# Recognizing the strands of a RusA family endonuclease

An exposed β-sheet poses a chemical problem for an antibody. Aromatic rings lie among charged side chains and polar backbone groups, so a binder must cover the nonpolar surface while replacing the hydrogen bonds of the water it displaces. Here an antibody Fv addresses the strands and adjoining loops of a RusA family crossover junction endodeoxyribonuclease from Actinomycetes.

Target sequence: MISFFVPGTPAGQGSKTFYGKGRMAESSKKLKPWRDEVTRVAKLHALDAPIDLPVRVYATFWIERPGRPKFADYPATPFDLDKLCRGVGDALQQSGLLKDDSRIVTWVAKKRWALDTPGASISIEPVTPAD

Starting Fv: VH: QVQLQQSGPELVKPGVSVKISCKASGYNFKYFNMYWVKQRPGQGLEWIGWINPGNGKTKYNEKFKGKATLTADTSSSTASMQLSSLTSEDSAVYFCARESLAEKSYWGQGTSVTVSS VL: DIVLTQSPASLAVSLGQRATISCRASESVSQPLEEFMNWYQQKPGQPPKLLIYRLDDLASGIPARFSGSGSRTDFTLTINPVEADDVATYYCQQDLNGEMTFGSGTKLEIK

Backbone model:
Amino acid sequence: MISFFVPGTPAGQGSKTFYGKGRMAESSKKLKPWRDEVTRVAKLHALDAPIDLPVRVYATFWIERPGRPKFADYPATPFDLDKLCRGVGDALQQSGLLKDDSRIVTWVAKKRWALDTPGASISIEPVTPAD
Amino acid sequence: QVQLQQSGPELVKPGVSVKISCKASGYNFKYFNMYWVKQRPGQGLEWIGWINPGNGKTKYNEKFKGKATLTADTSSSTASMQLSSLTSEDSAVYFCARESLAEKSYWGQGTSVTVSS
Amino acid sequence: DIVLTQSPASLAVSLGQRATISCRASESVSQPLEEFMNWYQQKPGQPPKLLIYRLDDLASGIPARFSGSGSRTDFTLTINPVEADDVATYYCQQDLNGEMTFGSGTKLEIK
Repeated sequence: MISFFVPGTPAGQGSKTFYGKGRMAESSKKLKPWRDEVTRVAKLHALDAPIDLPVRVYATFWIERPGRPKFADYPATPFDLDKLCRGVGDALQQSGLLKDDSRIVTWVAKKRWALDTPGASISIEPVTPAD
Repeated sequence: QVQLQQSGPELVKPGVSVKISCKASGYNFKYFNMYWVKQRPGQGLEWIGWINPGNGKTKYNEKFKGKATLTADTSSSTASMQLSSLTSEDSAVYFCARESLAEKSYWGQGTSVTVSS
Repeated sequence: DIVLTQSPASLAVSLGQRATISCRASESVSQPLEEFMNWYQQKPGQPPKLLIYRLDDLASGIPARFSGSGSRTDFTLTINPVEADDVATYYCQQDLNGEMTFGSGTKLEIK
């Protein structure tokens, strides 16, 4: 069982942002710093060998609330939750914490307005036969 | 079925050390941290620290640095805690626990340590 | 360092009534605690037993009369209705960054 918080601005893989005439800002400008931070924090929890058995991952993404949100109670806006999970899965694998993100057999994920600090609350546990 | 079996009660003199064991069964011992918790008579629960049996990494509550030493032996699936320089403040029940974020937690039965002059 | 302070320290409730136990975190504004908050029940001579995990999820075999709630620094365990078997001490607990910080404890009695 491993649990940690990653501060930052969550970003989803595959997203695009336009920055000006003739130049498209890649989602990698937002994704890369976020994924690097997830990777760095997850690496602090890495074992001698990556976890190589079925796991459940819990992820709560705390999204910075704008002054006038389109939906007051939930961040039902970009980035898509599944793309946020993909970014975390990739980071868990890259960190050496998890052997392969295909070991994730269950996601329990949600998006919430950040109360204070934006980021992600992440928890990882092996699936045991008694579960 | 997951089970944590702790060693028996200890009655010891001040100034010596004691080693408490916690034998795990029913799961893959090296993939789960083992937590240690202290409870003085009539008092609350205090986290001492944890050990990762897979790589031997530890984290201690600052209050217990220098007091407790955590080890794990994967060949016997046994986690151990040594308490050093015992005083009356160390008289307590000590629990091992494999804490999980899932719907279950697993605790040993507790080991009583009594420090008497 | 996060300190969890419970209130009240002891509570006497009639059978069939509601018990409410509060847990306040001292230091959480920079790190959300909701997904790392748990509740335990402990009876004399026994190890702690998990009741609620991840703020409001029931542990295996725990009846729905136990519930958890809260946000930021303020968390609550509710027992409704209280039954005789609920005489115990209750602890909130957080496990952010692999720490196992316990609250100060609340003793529940039947009056």

All structures and binding outcomes here come from computation rather than measurement. Residues are numbered sequentially along each chain, and the starting Fv serves as the first lead.

## The heavy loops around target M1, E125 and P126

The first design combines heavy F32→L + heavy S100→H + light P32→R. Heavy F32 rests on target P126, heavy S100 grazes target M1 and E125, and light P32 lies against target F5 and W62. This variant will presumably bind far more weakly than the starting Fv. It has no reliably modelled pose. Disturbed ring packing is a plausible cause, though no single substitution can be blamed.

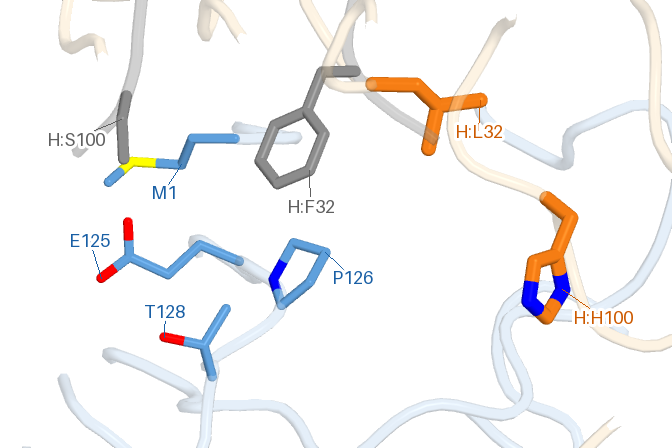
Heavy F32→L and S100→H near target M1, E125 and P126, with old side chains gray, new ones orange and target residues blue. These views use one predicted model apiece and draw its polar contacts as dashes; some don't hold up in repeat predictions, and the text doesn't count them.

Heavy L101→F alters a CDR-H3 residue that touches target M1 and S123 and makes a backbone hydrogen bond to target E125. In silico, the substitution should lower affinity. The phenylalanine cannot be placed with confidence, but its rigid ring may fit poorly in a space that suits leucine.

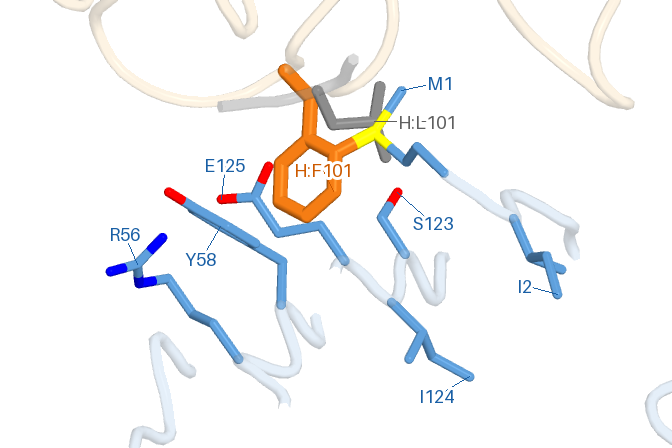
Heavy L101→F among target M1, Y58, S123 and E125.

Heavy N33→Y enlarges a CDR-H1 residue that only brushes target M1. The resulting sequence is predicted to bind much more loosely. No dependable pose emerges, so a lack of room for tyrosine remains a conjecture.

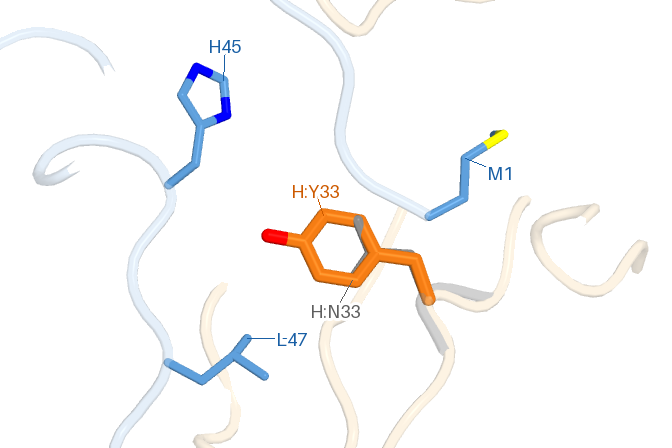
Heavy N33→Y, overlaid on the lead's pose, near target M1, H45 and L47.

In heavy N28→T + heavy S100→T, the asparagine has no lasting target contact, and the serine skims target M1 and E125. Once the pair is introduced, the modelled interaction weakens. The pose is uncertain, and the sparse original contacts do not explain the loss.

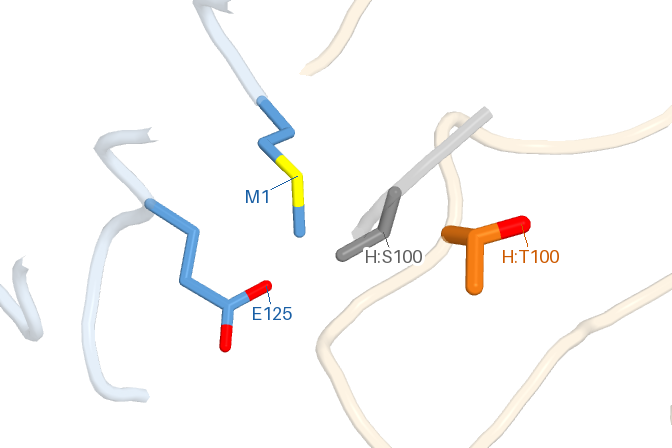
Heavy S100→T beside target M1 and E125.

## The CDR2 loops and their neighbors

Heavy N55→R + heavy Y106→T + light L96→V spans both chains. Heavy N55 sits against target D48, light L96 meets target F4, and heavy Y106 has no consistent target partner. These substitutions likely make the Fv a much looser binder than the current lead. Arginine could in principle pair with target D48, but no trustworthy pose supports this. The shorter valine may also lose touch with target F4.

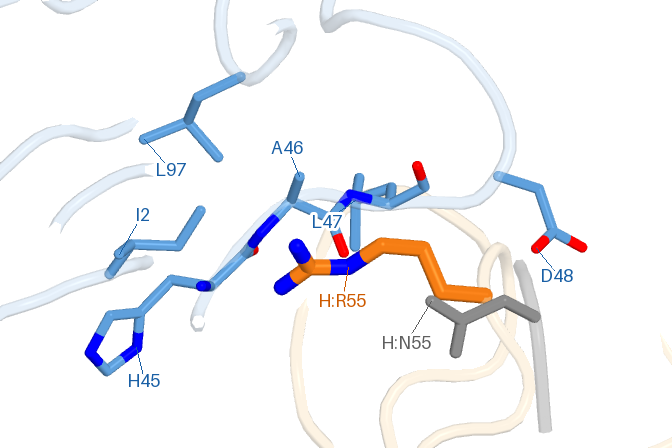
Heavy N55→R, overlaid on the lead's pose, near target H45, L47 and D48.

Heavy F32→I + heavy N55→M + heavy L101→I replaces the residues touching target P126, target D48, and target M1 and S123, respectively. The combination is predicted to reduce affinity sharply. Its geometry is unresolved, but all the new side chains are nonpolar, which suggests that hydrophobicity alone is insufficient here.

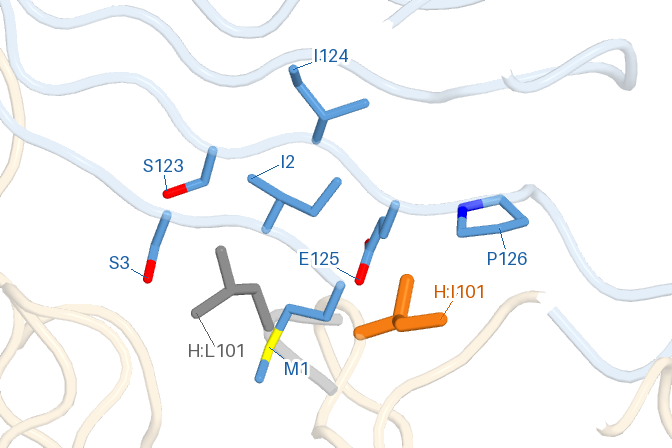
Heavy L101→I, overlaid on the lead's pose, near target M1, S123 and E125.

The next design carries heavy R98→V + heavy S100→D + light R54→Y. Heavy R98 makes no persistent target contact, heavy S100 lies just within reach of target M1 and E125, and light R54 leans on target Y58. The variant will presumably bind much more weakly than the current lead, which is still the starting Fv. Without a credible pose, one can only suspect that removing positive charges and adding an acid near target E125 is unfavorable.

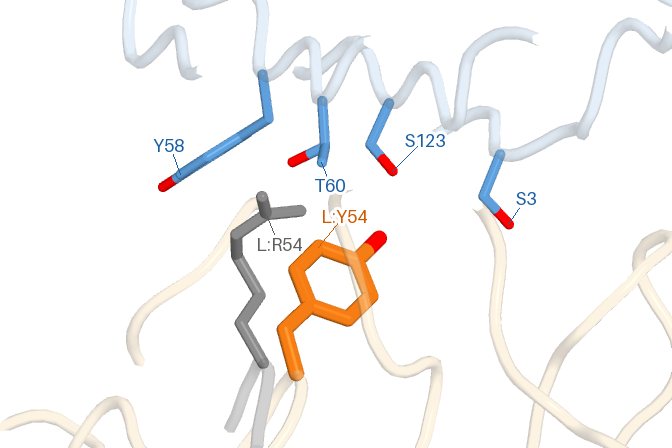
Light R54→Y, overlaid on the lead's pose, near target Y58 and T60.

## The CDR1 loops and the base of CDR-H3

Heavy Y31→N + heavy S100→T + light V29→D alters a tyrosine resting on target L53, the serine beside target M1 and E125, and a valine whose backbone hydrogen-bonds to target T117. In silico, this set should raise affinity greatly, and it becomes the current lead.

Heavy N31 only grazes target L53 and P126, and the other new residues hold no steady contact. The gains appear elsewhere: heavy L101 meets target E125, heavy K104 hydrogen-bonds to the backbone of target D131, and light E35 hydrogen-bonds to target T60. The Fv may settle more favorably as a whole, although the responsible substitution is unknown.

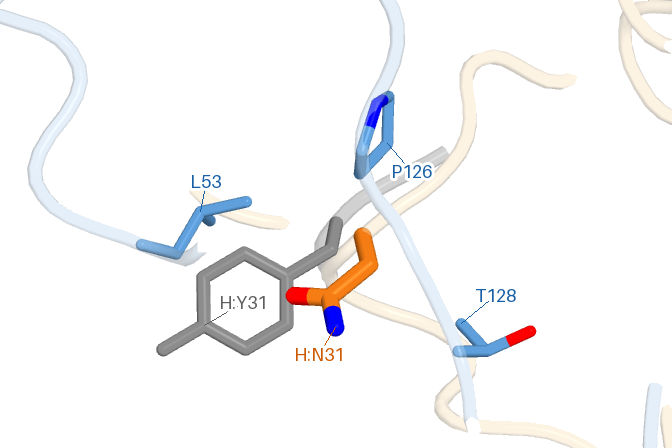
Heavy Y31→N near target L53, P126 and T128, with the earlier binder overlaid on the variant's pose.

Heavy E99→I removes a glutamate that touches target M1 and hydrogen-bonds to its backbone. The sequence containing it is computed to bind far more tightly and takes over as the current lead.

The isoleucine itself has no stable target contact. Heavy N31 now rests on target L53, while heavy L101 reaches target Y58 and trades packing against target E125 for a backbone hydrogen bond. Heavy R98 and K104 lose their links to target D131. One interpretation is that the glutamate costs more to desolvate than its hydrogen bond repays; another is that isoleucine favors a better loop shape.

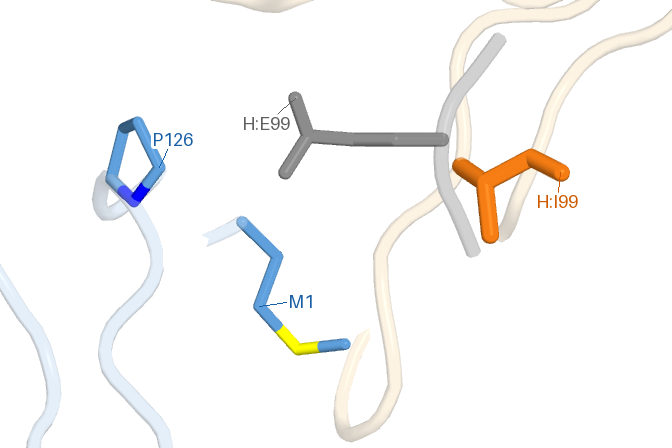
Heavy E99→I near target M1 and P126.

## The CDR-H3 tip at target R56

Heavy F32→I + heavy E103→R + light D57→I includes a charge reversal. Heavy E103 forms a salt bridge with target R56 and hydrogen bonds with target T128, heavy F32 covers target P126 and T128, and light D57 has no regular target partner. With these substitutions, the predicted interaction weakens greatly.

Heavy R103 turns to target D131, heavy I32 loses the ring's contacts, and light I57 scarcely reaches target Y58. Heavy A102 also parts from target R56. The lost salt bridge and aromatic packing probably both contribute.

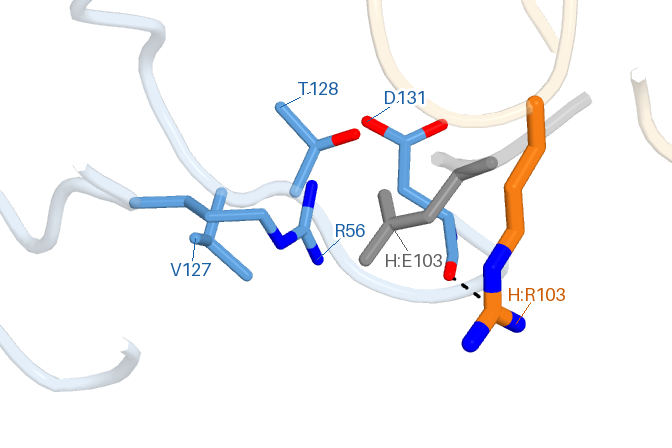
Heavy E103→R among target R56, T128 and D131.

In heavy A102→K + light D95→Y, the alanine touches target R56 and makes backbone hydrogen bonds to target Y58 and E125. The aspartate touches target M1 and bonds through its backbone to target S3. The pair is expected to make the Fv a tighter binder, and it is carried into the current lead.

Heavy K102 retains the contacts with target R56 and E125, and light Y95 lies against target M1 and hydrogen-bonds to its backbone. Heavy E103 gains packing with target E125 and V127, and light Q31 with target F5, although some hydrogen bonds to target S3 disappear. Broader packing may outweigh those losses, but neither substitution is tested alone.

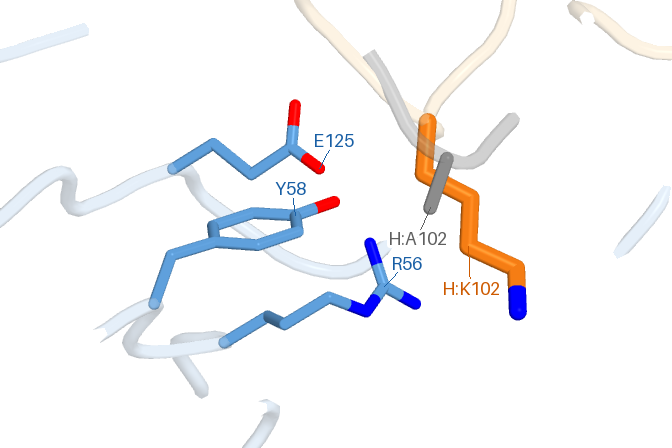
Heavy A102→K beside target R56, Y58 and E125.

## The strand surface around target F4, F5 and Y58

Heavy K102→T + light F36→M replaces the lysine against target R56 and a ring spanning target S3, F4, F5 and S121. Compared with the current lead, this is predicted to reduce affinity severely. Methionine keeps only target S3, threonine makes glancing contacts, and heavy E103 loses its salt bridge to target R56. Both chains appear to lose purchase.

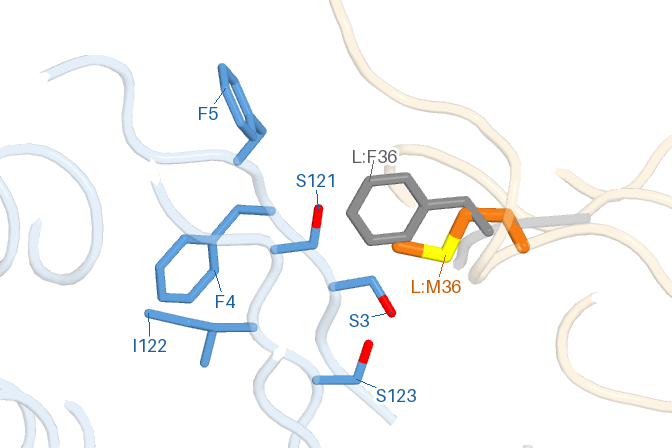
Light F36→M near target S3, F4, F5 and S121.

Heavy Y35→F + heavy L101→I + light L96→G alters a tyrosine brushing target M1, a leucine against target M1 and Y58, and a leucine on target F4. The variant will presumably bind far more weakly. Heavy I101 keeps the leucine's partners and adds packing, but glycine abandons target F4, and heavy E103 loses contacts along target E125, V127 and T128. Those losses may outweigh the local gain.

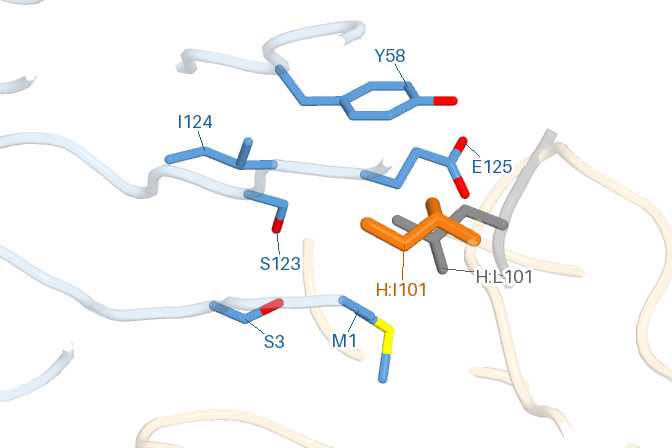
Heavy L101→I among target M1, Y58, S123 and E125.

Heavy L101→E + light S30→N changes the same heavy-chain leucine and a serine whose backbone hydrogen-bonds to target T117. In silico, the pair should lower affinity substantially. Glutamate hydrogen-bonds to target S123 but sits close to the like charge of target E125. Heavy E103 loses its salt bridge, and light N30 keeps only part of the bonding to target T117. Charge repulsion plausibly unsettles CDR-H3.

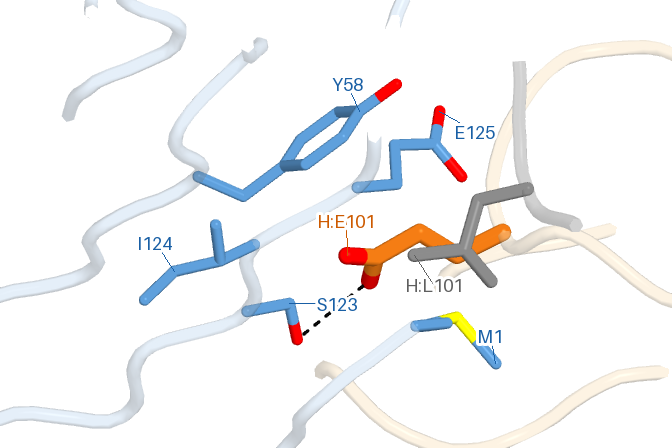
Heavy L101→E near target Y58, S123 and E125.

In heavy Y35→K + heavy N55→Y + light R54→E, the original heavy residues lightly touch target M1 and target L47 and D48, respectively. Light R54 lies on target Y58 and hydrogen-bonds to target T60, near the positive target K110. This sequence is predicted to bind much more loosely. No reliable pose reveals why, but any attraction between glutamate and target K110 seems insufficient to offset the disruption.

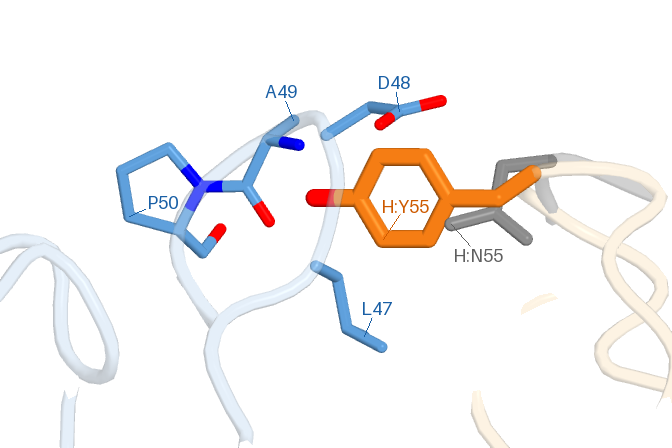
Heavy N55→Y, overlaid on the lead's pose, near target L47, D48 and P50.

## The assembled interface

The best design overall carries heavy Y31→N + E99→I + S100→T + A102→K and light V29→D + D95→Y. Its interface is confidently modelled, and its predicted binding is far stronger than that of the starting Fv.

Final Fv: VH: QVQLQQSGPELVKPGVSVKISCKASGYNFKNFNMYWVKQRPGQGLEWIGWINPGNGKTKYNEKFKGKATLTADTSSSTASMQLSSLTSEDSAVYFCARITLKEKSYWGQGTSVTVSS VL: DIVLTQSPASLAVSLGQRATISCRASESDSQPLEEFMNWYQQKPGQPPKLLIYRLDDLASGIPARFSGSGSRTDFTLTINPVEADDVATYYCQQYLNGEMTFGSGTKLEIK

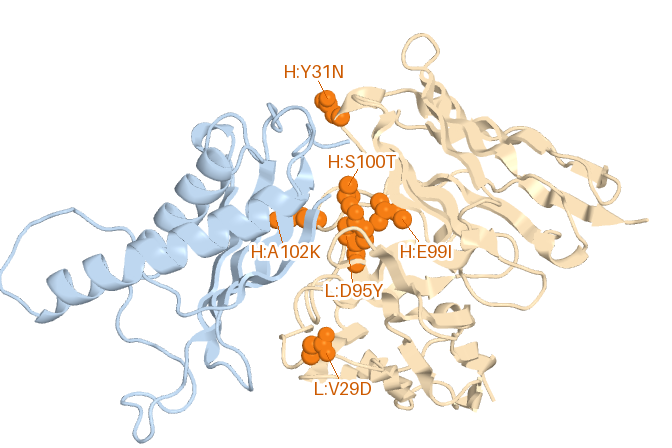
The final complex, with the target pale blue, the binder pale orange and side chains that differ from the start as orange spheres.

The predictions favor a CDR-H3 with leucine at heavy 101 against target M1 and Y58, backbone hydrogen bonds to target E125, and glutamate at heavy 103 facing target R56. They prefer isoleucine to glutamate at heavy 99, the only gain traced to a single substitution. Lysine at heavy 102 and tyrosine at light 95 are favored as a pair.

Around this core, the favored models keep phenylalanine at heavy 32 over target P126, and nonpolar light P32, F36 and L96 over the target's aromatic F4, F5 and W62. Light E35 pairs with target K110, and light R54 engages target Y58 and T60.

The predictions disfavor aromatic bulk at heavy 33 and 101. On the less direct evidence of combined substitutions, they also disfavor an acid at heavy 101, charge reversal at heavy 103 or light 54, and trimming the side chains that cover the target's rings.